The target is the ATP-dependent Clp protease adapter protein ClpS from Shewanella baltica.

Target sequence: MAKIGNIEHVEERVESELMPPSMYKVVLNNDDYTPMDFVIEVLQVFFRKNEQEATDIMLTIHHQGKGICGIFPFGIAETKVIQVNQFARQNQHPLLCSLEKA

Starting binder sequence: DREFREMLEDFASAMEMQRRKMARARAEGSAKARRDLRRHRAHYRGLQRQRREYIRYARPKMRLERRRRGRPQ

Backbone model:
């Protein structure tokens, strides 16, 4: 069962200069209860999406079961997951934000 | 450029969140708070390291992209 525990390691820094940093996808998962407008708000507030971008990602979540909100280094990805899940729970929504290795 | 600035802003925001957590833990002073403080410091140092790695990678890539687009030298 995939959980946030997939973030158990941090890729060590590579001294070879132009190596890309280890990156993680932040995803929102579909559910039957979270309002579409709330998902759009999350995308705009936490991921800097404009209305059209947020709508497109929300529709992807609805149709494909999940959608990528952004790709970040581990520490930022973890922070965004925590913030979004806390915001959703404070608003009484089951919306689940998770991360995956990119 | 915009993506670079936004990433640096995200690092700054995440680091500020950890600084606030560290300040709260220091003020509380309990045994639990001292354990939390160590964890928050580790997260903060991780963010610092990741920010340095990102800048080291992204800054040269942006300069190369500007030259290929014919930007002033």
């Amino acid at each position: 069962m995939a959980k946030i525990g997939n973030i158990e390691h941090v890729e060590e820094r590579v001294e070879s200069e132009l190596m890309p940093p280890s990156m993680y996808k932040v995803v929102l998962n579909n559910d039957d209860y979270t309002p579409m407008d709330f998902v759009i708000e999350v995308l705009q507030v936490f991921f800097r999406k404009n209305e059209q971008e947020a709508t497109d990602i929300m529709l992807t979540i609805h149709h494909q079961g999940k959608g990528i909100c952004g790709i970040f280094p581990f520490g930022i990805a973890e922070t965004k997951v925590i913030q979004v899940n806390q915001f959703a729970r404070q608003n009484q929504h089951p919306l689940l934000c998770s991360l995956e290795k990119a | 450029d915009r993506e670079f600035r936004e990433m640096l802003e995200d690092f700054a925001s995440a680091m500020e969140m950890q600084r606030r957590k560290m300040a709260r833990a220091r003020a509380e002073g309990s045994a639990k708070a001292r354990r939390d403080l160590r964890r928050h410091r580790a997260h903060y140092r991780g963010l610092q390291r990741q920010r340095r790695e990102y800048i080291r990678y992204a800054r040269p890539k942006m300069r190369l992209e500007r030259r290929r687009r014919g930007r002033p030298q």

All structures and effects on binding described here are predicted by computation, not measured in a laboratory.

Step 1 makes two substitutions in the binder, E to L at position 6 in helix 1 and Y to W at position 57 in helix 2. The pair underperforms in silico. L6 only grazes the target's R48, where glutamate rested against it. W57 gains backbone hydrogen bonds to target E17 and L18 but leaves P21, and the pose shifts. Neither change can be blamed alone, and the starting design remains the current lead.

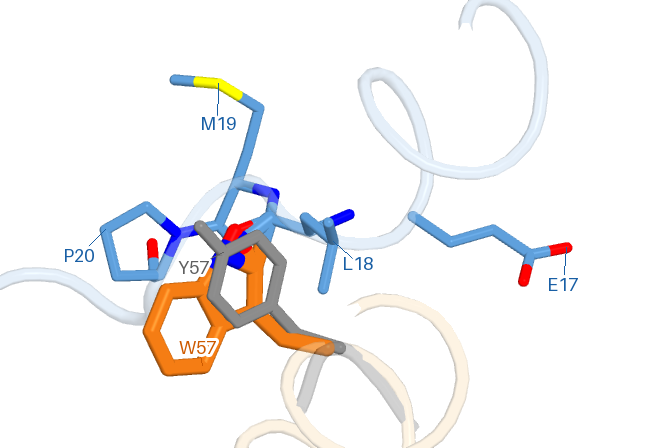
Y to W at position 57, with the old side chain in gray, the new one in orange, and target E17, L18, M19 and P20 in blue. Throughout, dashed lines are the polar contacts of just the one model drawn; a bond that most other predictions lack is treated as absent in the text.

Step 2, E to R at position 6, is predicted to be strongly deleterious. It puts a positive charge beside target R48, and the salt bridges from binder E9 to target R48 and binder D10 to target K80 disappear. Charge repulsion is the likely cause.

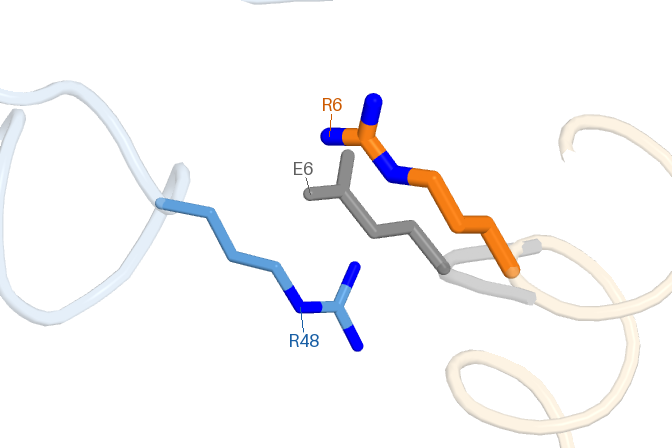
E to R at position 6, beside target R48.

Step 3 changes E to H at position 53 in helix 2, and the variant outperforms the current lead in silico. Glutamate has no lasting partner, whereas histidine lies against target E17, P20 and P21 and hydrogen bonds to the backbone of M19. Engaging this loop plausibly explains the gain, and H53 is carried forward.

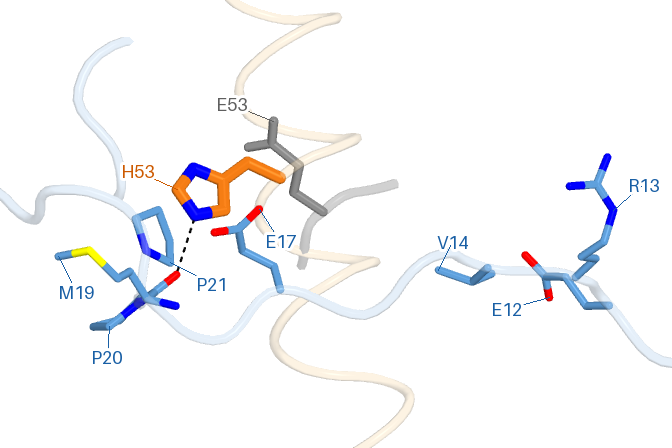
E to H at position 53, with target residues including E17, M19, P20 and P21.

In step 4, F to M at position 11 in helix 1 makes the design much less likely to bind, by the model. Phenylalanine covers target P73 and I76, while methionine reaches only I76. A broad, rigid ring seems to fit this nonpolar patch better than a flexible chain.

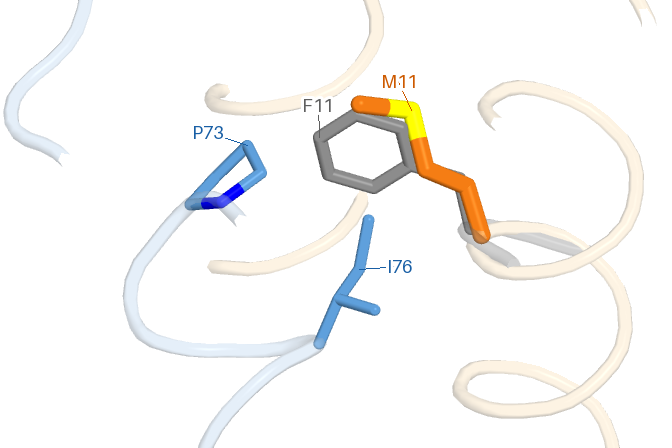
F to M at position 11, near target P73 and I76.

Step 5, A to S at position 14 in helix 1, is predicted to be beneficial. Serine keeps alanine's contact with target T79 and adds a hydrogen bond to it, while binder H43 gains contacts with target G75, E78 and T79. A small hydroxyl group appears to suit this polar neighbor. S14 joins the current lead.

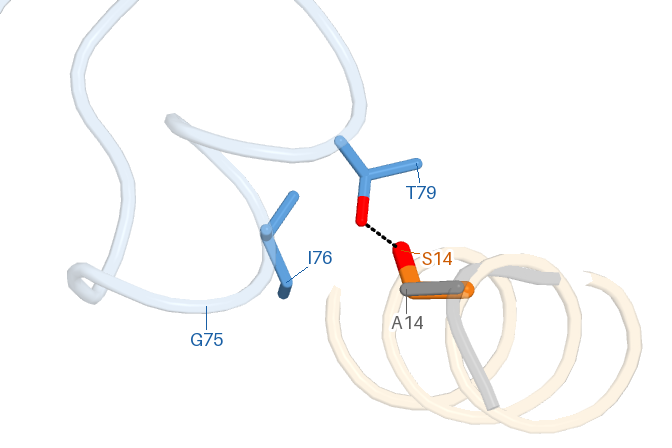
A to S at position 14, with target G75, I76 and T79.

Step 6 combines D to T at position 10 in helix 1 with H to R at position 43 in helix 2, and it underperforms in silico. T10 touches target F72 and I76 but gives up aspartate's salt bridges to R48 and K80. R43 forms a salt bridge with target E78 in place of histidine's hydrogen bonds to G75 and T79. Either trade could be responsible.

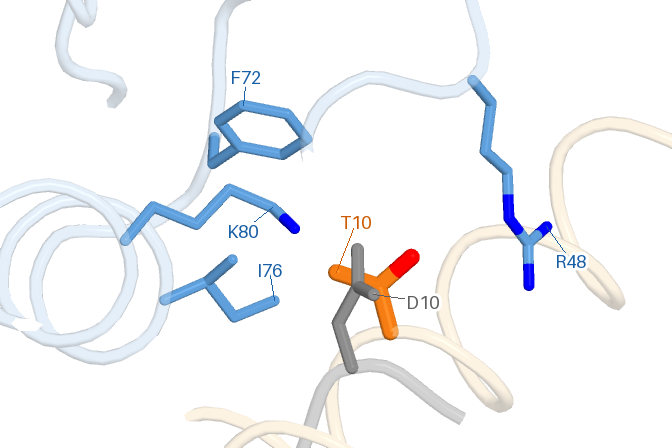
D to T at position 10, among target R48, F72, I76 and K80.

Step 7 substitutes H to N at position 53, with a strongly deleterious predicted effect. Asparagine holds neither the hydrogen bond to the target's M19 backbone nor the contacts with P20 and P21, and the binder shifts. Polarity alone is apparently not enough to engage this loop.

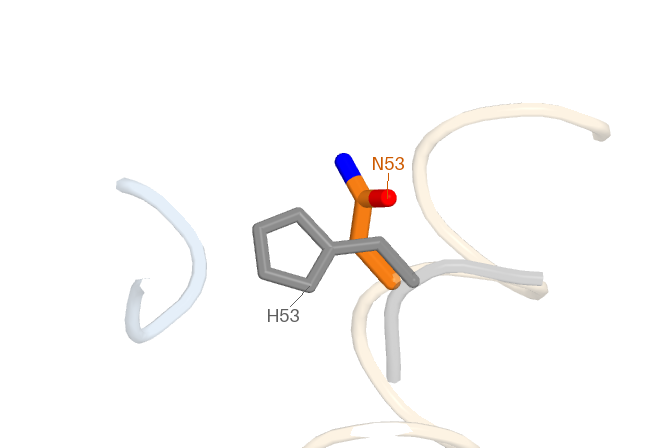
H to N at position 53, with no target residue close enough to be drawn.

Step 8, L to Q at position 47 in helix 2, underperforms by a wide margin in silico. Leucine nestles against target G75 and I76, whereas glutamine merely brushes G75 and T79. Binder H43 also loses its hydrogen bonds to the target. A polar amide is probably a poor replacement for hydrophobic packing here.

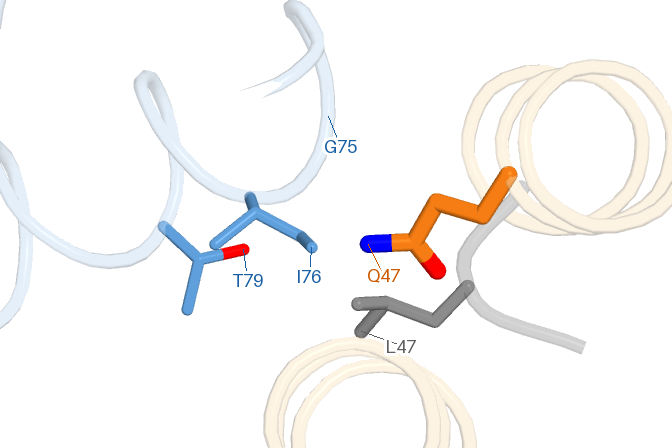
L to Q at position 47, with target G75, I76 and T79.

Step 9 pairs D to E at position 10 with Q to S at position 18, both in helix 1. By the model, the result is less likely to bind. E10 preserves the salt bridges to target R48 and K80, and S18 gives up only a faint touch on target T79. Elsewhere, binder E6 and E9 lose their contacts with target R48, and binder S14 loses its hydrogen bond. The cost may be indirect and cannot be assigned to either substitution.

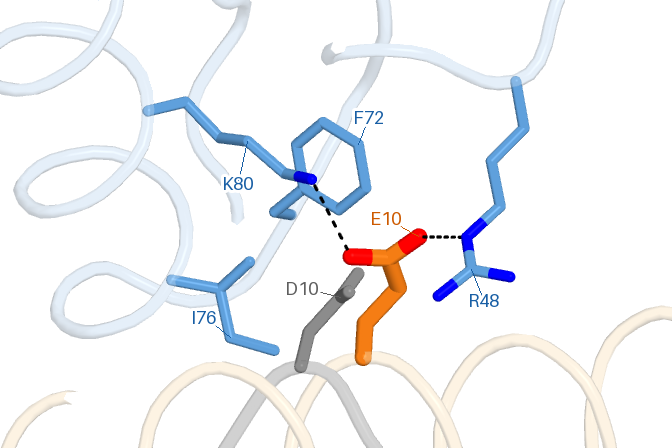
D to E at position 10, among target R48, F72, I76 and K80.

Step 10 pairs M to D at position 17 in helix 1 with H to S at position 53. Together they are predicted to be beneficial. Methionine leans on target Q83, while aspartate scarcely reaches T79 or Q83. S53 keeps the hydrogen bond to the target's M19 backbone and touches E17 instead of P20 and P21. Binder M7 gains contacts with target F72 and I76. This step alone cannot divide the credit, and both substitutions enter the current lead.

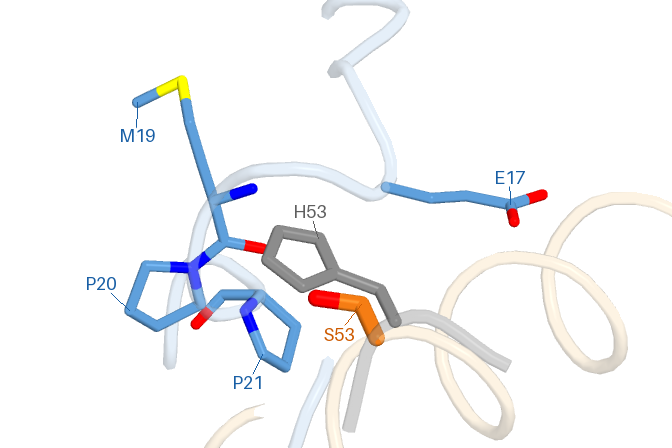
H to S at position 53, with target E17, M19, P20 and P21.

With step 11, Q to G at position 50 in helix 2, binding becomes far less likely, by the model. Glutamine sits against target P21 and P73 and hydrogen bonds to the backbone of G75. Glycine does none of this, and its flexibility may also loosen the helix.

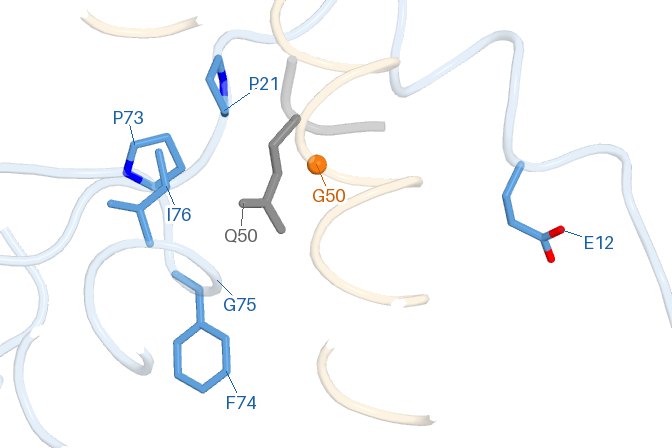
Q to G at position 50, with target residues including P21, P73 and G75.

Step 12 makes Q to Y at position 50 and Y to V at position 57, and the variant greatly underperforms in silico. No reliable placement on the target emerges, so the new contacts are unknown. Both original residues touch the target, and either replacement could contribute.

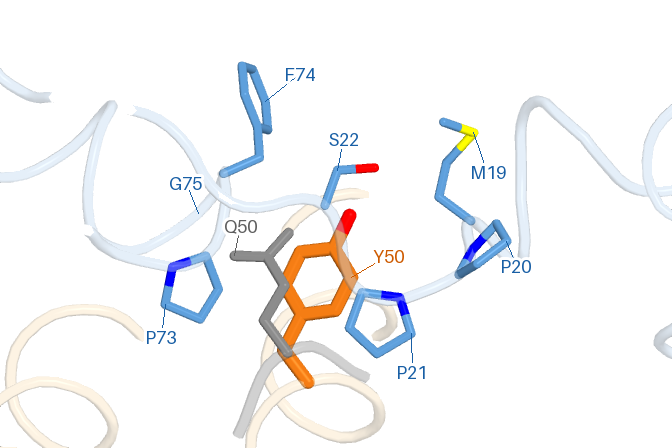
Q to Y at position 50, with target residues including P21, P73, F74 and G75.

Step 13, Y to L at position 57, is predicted to be deleterious. Tyrosine spans target L18, M19 and P20 and hydrogen bonds to the L18 backbone, while leucine touches only P20. The smaller side chain probably covers too little of the loop, and it has no polar group to offer.

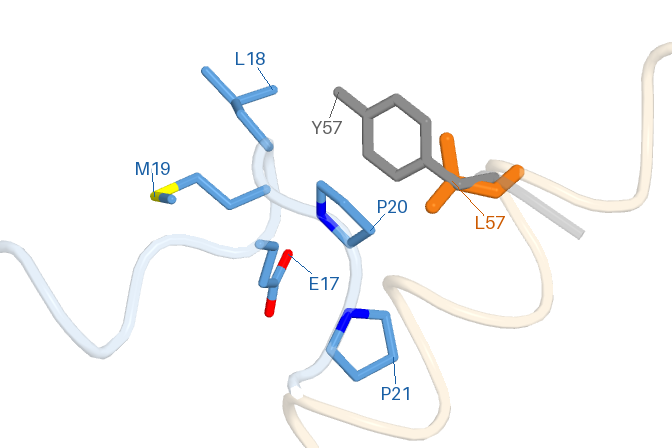
Y to L at position 57, along target E17 to P21.

Step 14 changes Q to W at position 50 and is predicted to be severely deleterious. Glutamine's contacts give way to a complex too uncertain to interpret. As this substitution comes alone, it suggests that the space by target P21, P73 and G75 cannot accommodate a bulky ring.

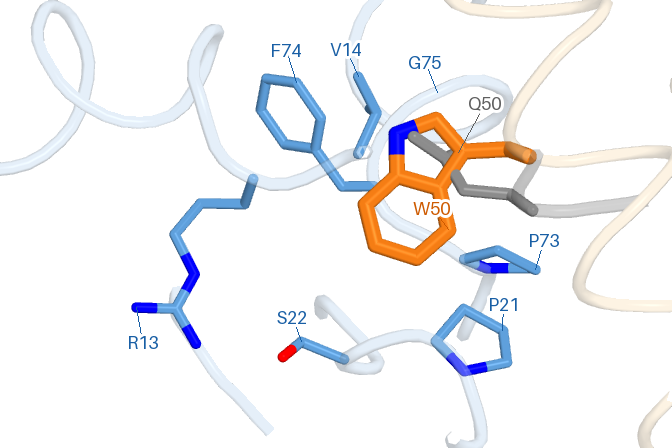
Q to W at position 50, with target residues including P21, S22, P73 and G75.

Step 15, Q to E at position 50, is predicted to be neutral. Glutamate retains the contacts with target P21 and P73 and hydrogen bonds to the backbone of F74 as well as G75. The two side chains share a shape and can both accept hydrogen bonds, which seems to matter more than charge. The current lead keeps Q50.

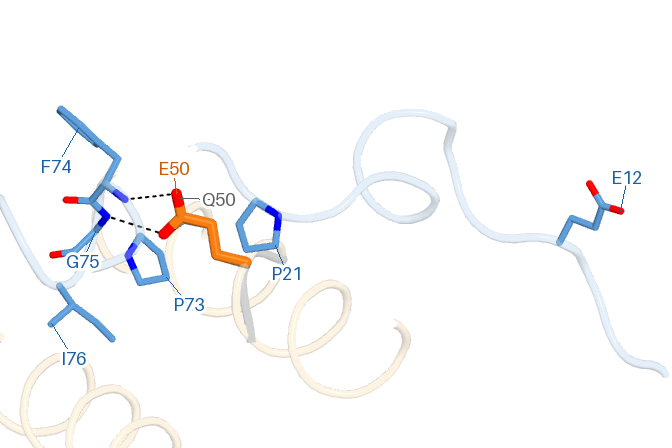
Q to E at position 50, with target residues including P21, P73, F74 and G75.

Step 16, S to H at position 53, performs about as well as the current lead in silico, so S53 stays. Histidine touches target V14, P20 and P21 rather than E17, but both residues hydrogen bond to the target's M19 backbone. The tie suggests that the gain in step 10 owes more to binder position 17.

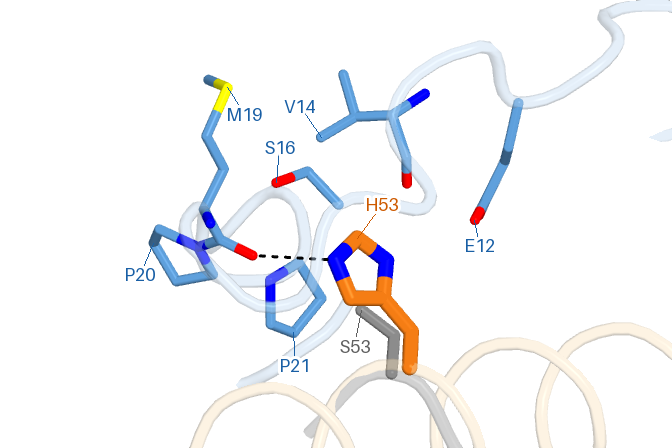
S to H at position 53, with target residues including V14, M19, P20 and P21.

In step 17, D to V at position 17 leaves the design about as likely to bind, by the model, and D17 stays. Valine rests on target T79, which aspartate hardly reaches, while binder S14 loses its hydrogen bond there. Removing methionine may therefore matter more than adding a charge, though the contacts do not clearly explain why.

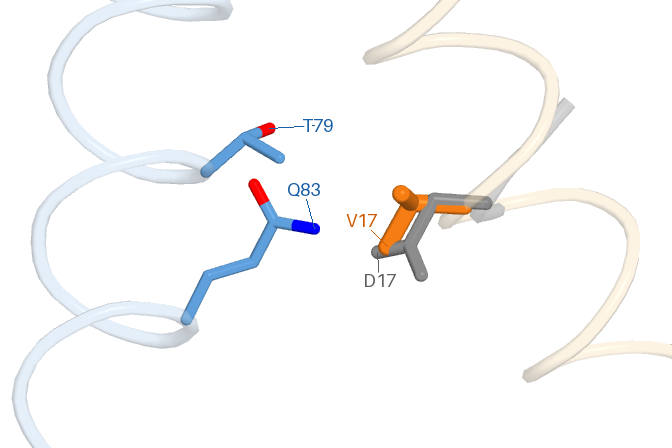
D to V at position 17, near target T79 and Q83.

The best design overall carries A to S at position 14, M to D at position 17 and E to S at position 53. It far outperforms the start in silico, and its interface is predicted with confidence.

Final binder sequence: DREFREMLEDFASSMEDQRRKMARARAEGSAKARRDLRRHRAHYRGLQRQRRSYIRYARPKMRLERRRRGRPQ

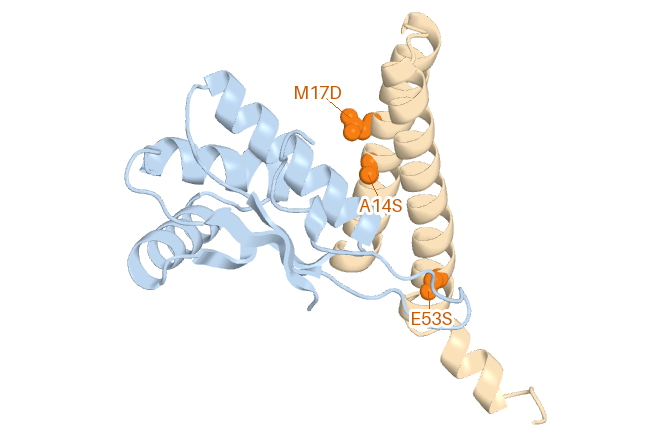
The whole final complex, with the target in pale blue, the binder in pale orange, and side chains that differ from the start as orange spheres.

Against ClpS, the predictions favor a nonpolar center, with binder M7, an aromatic F11 and an aliphatic L47 covering the target from F72 to I76. Beside it, they favor acidic residues at binder positions 6, 9 and 10, facing target R48 and K80. Binder S14 and H43 supply hydrogen bonds to target T79, and aspartate or valine serves about equally at binder position 17.

On helix 2, the predictions favor side chains that reach the target's backbone: glutamine or glutamate at position 50 for G75, serine or histidine at 53 for M19, and tyrosine at 57 for L18. They disfavor a positive charge at binder position 6, methionine at 11, glutamine at 47, glycine or a bulky ring at 50, asparagine or glutamate at 53, and leucine at 57.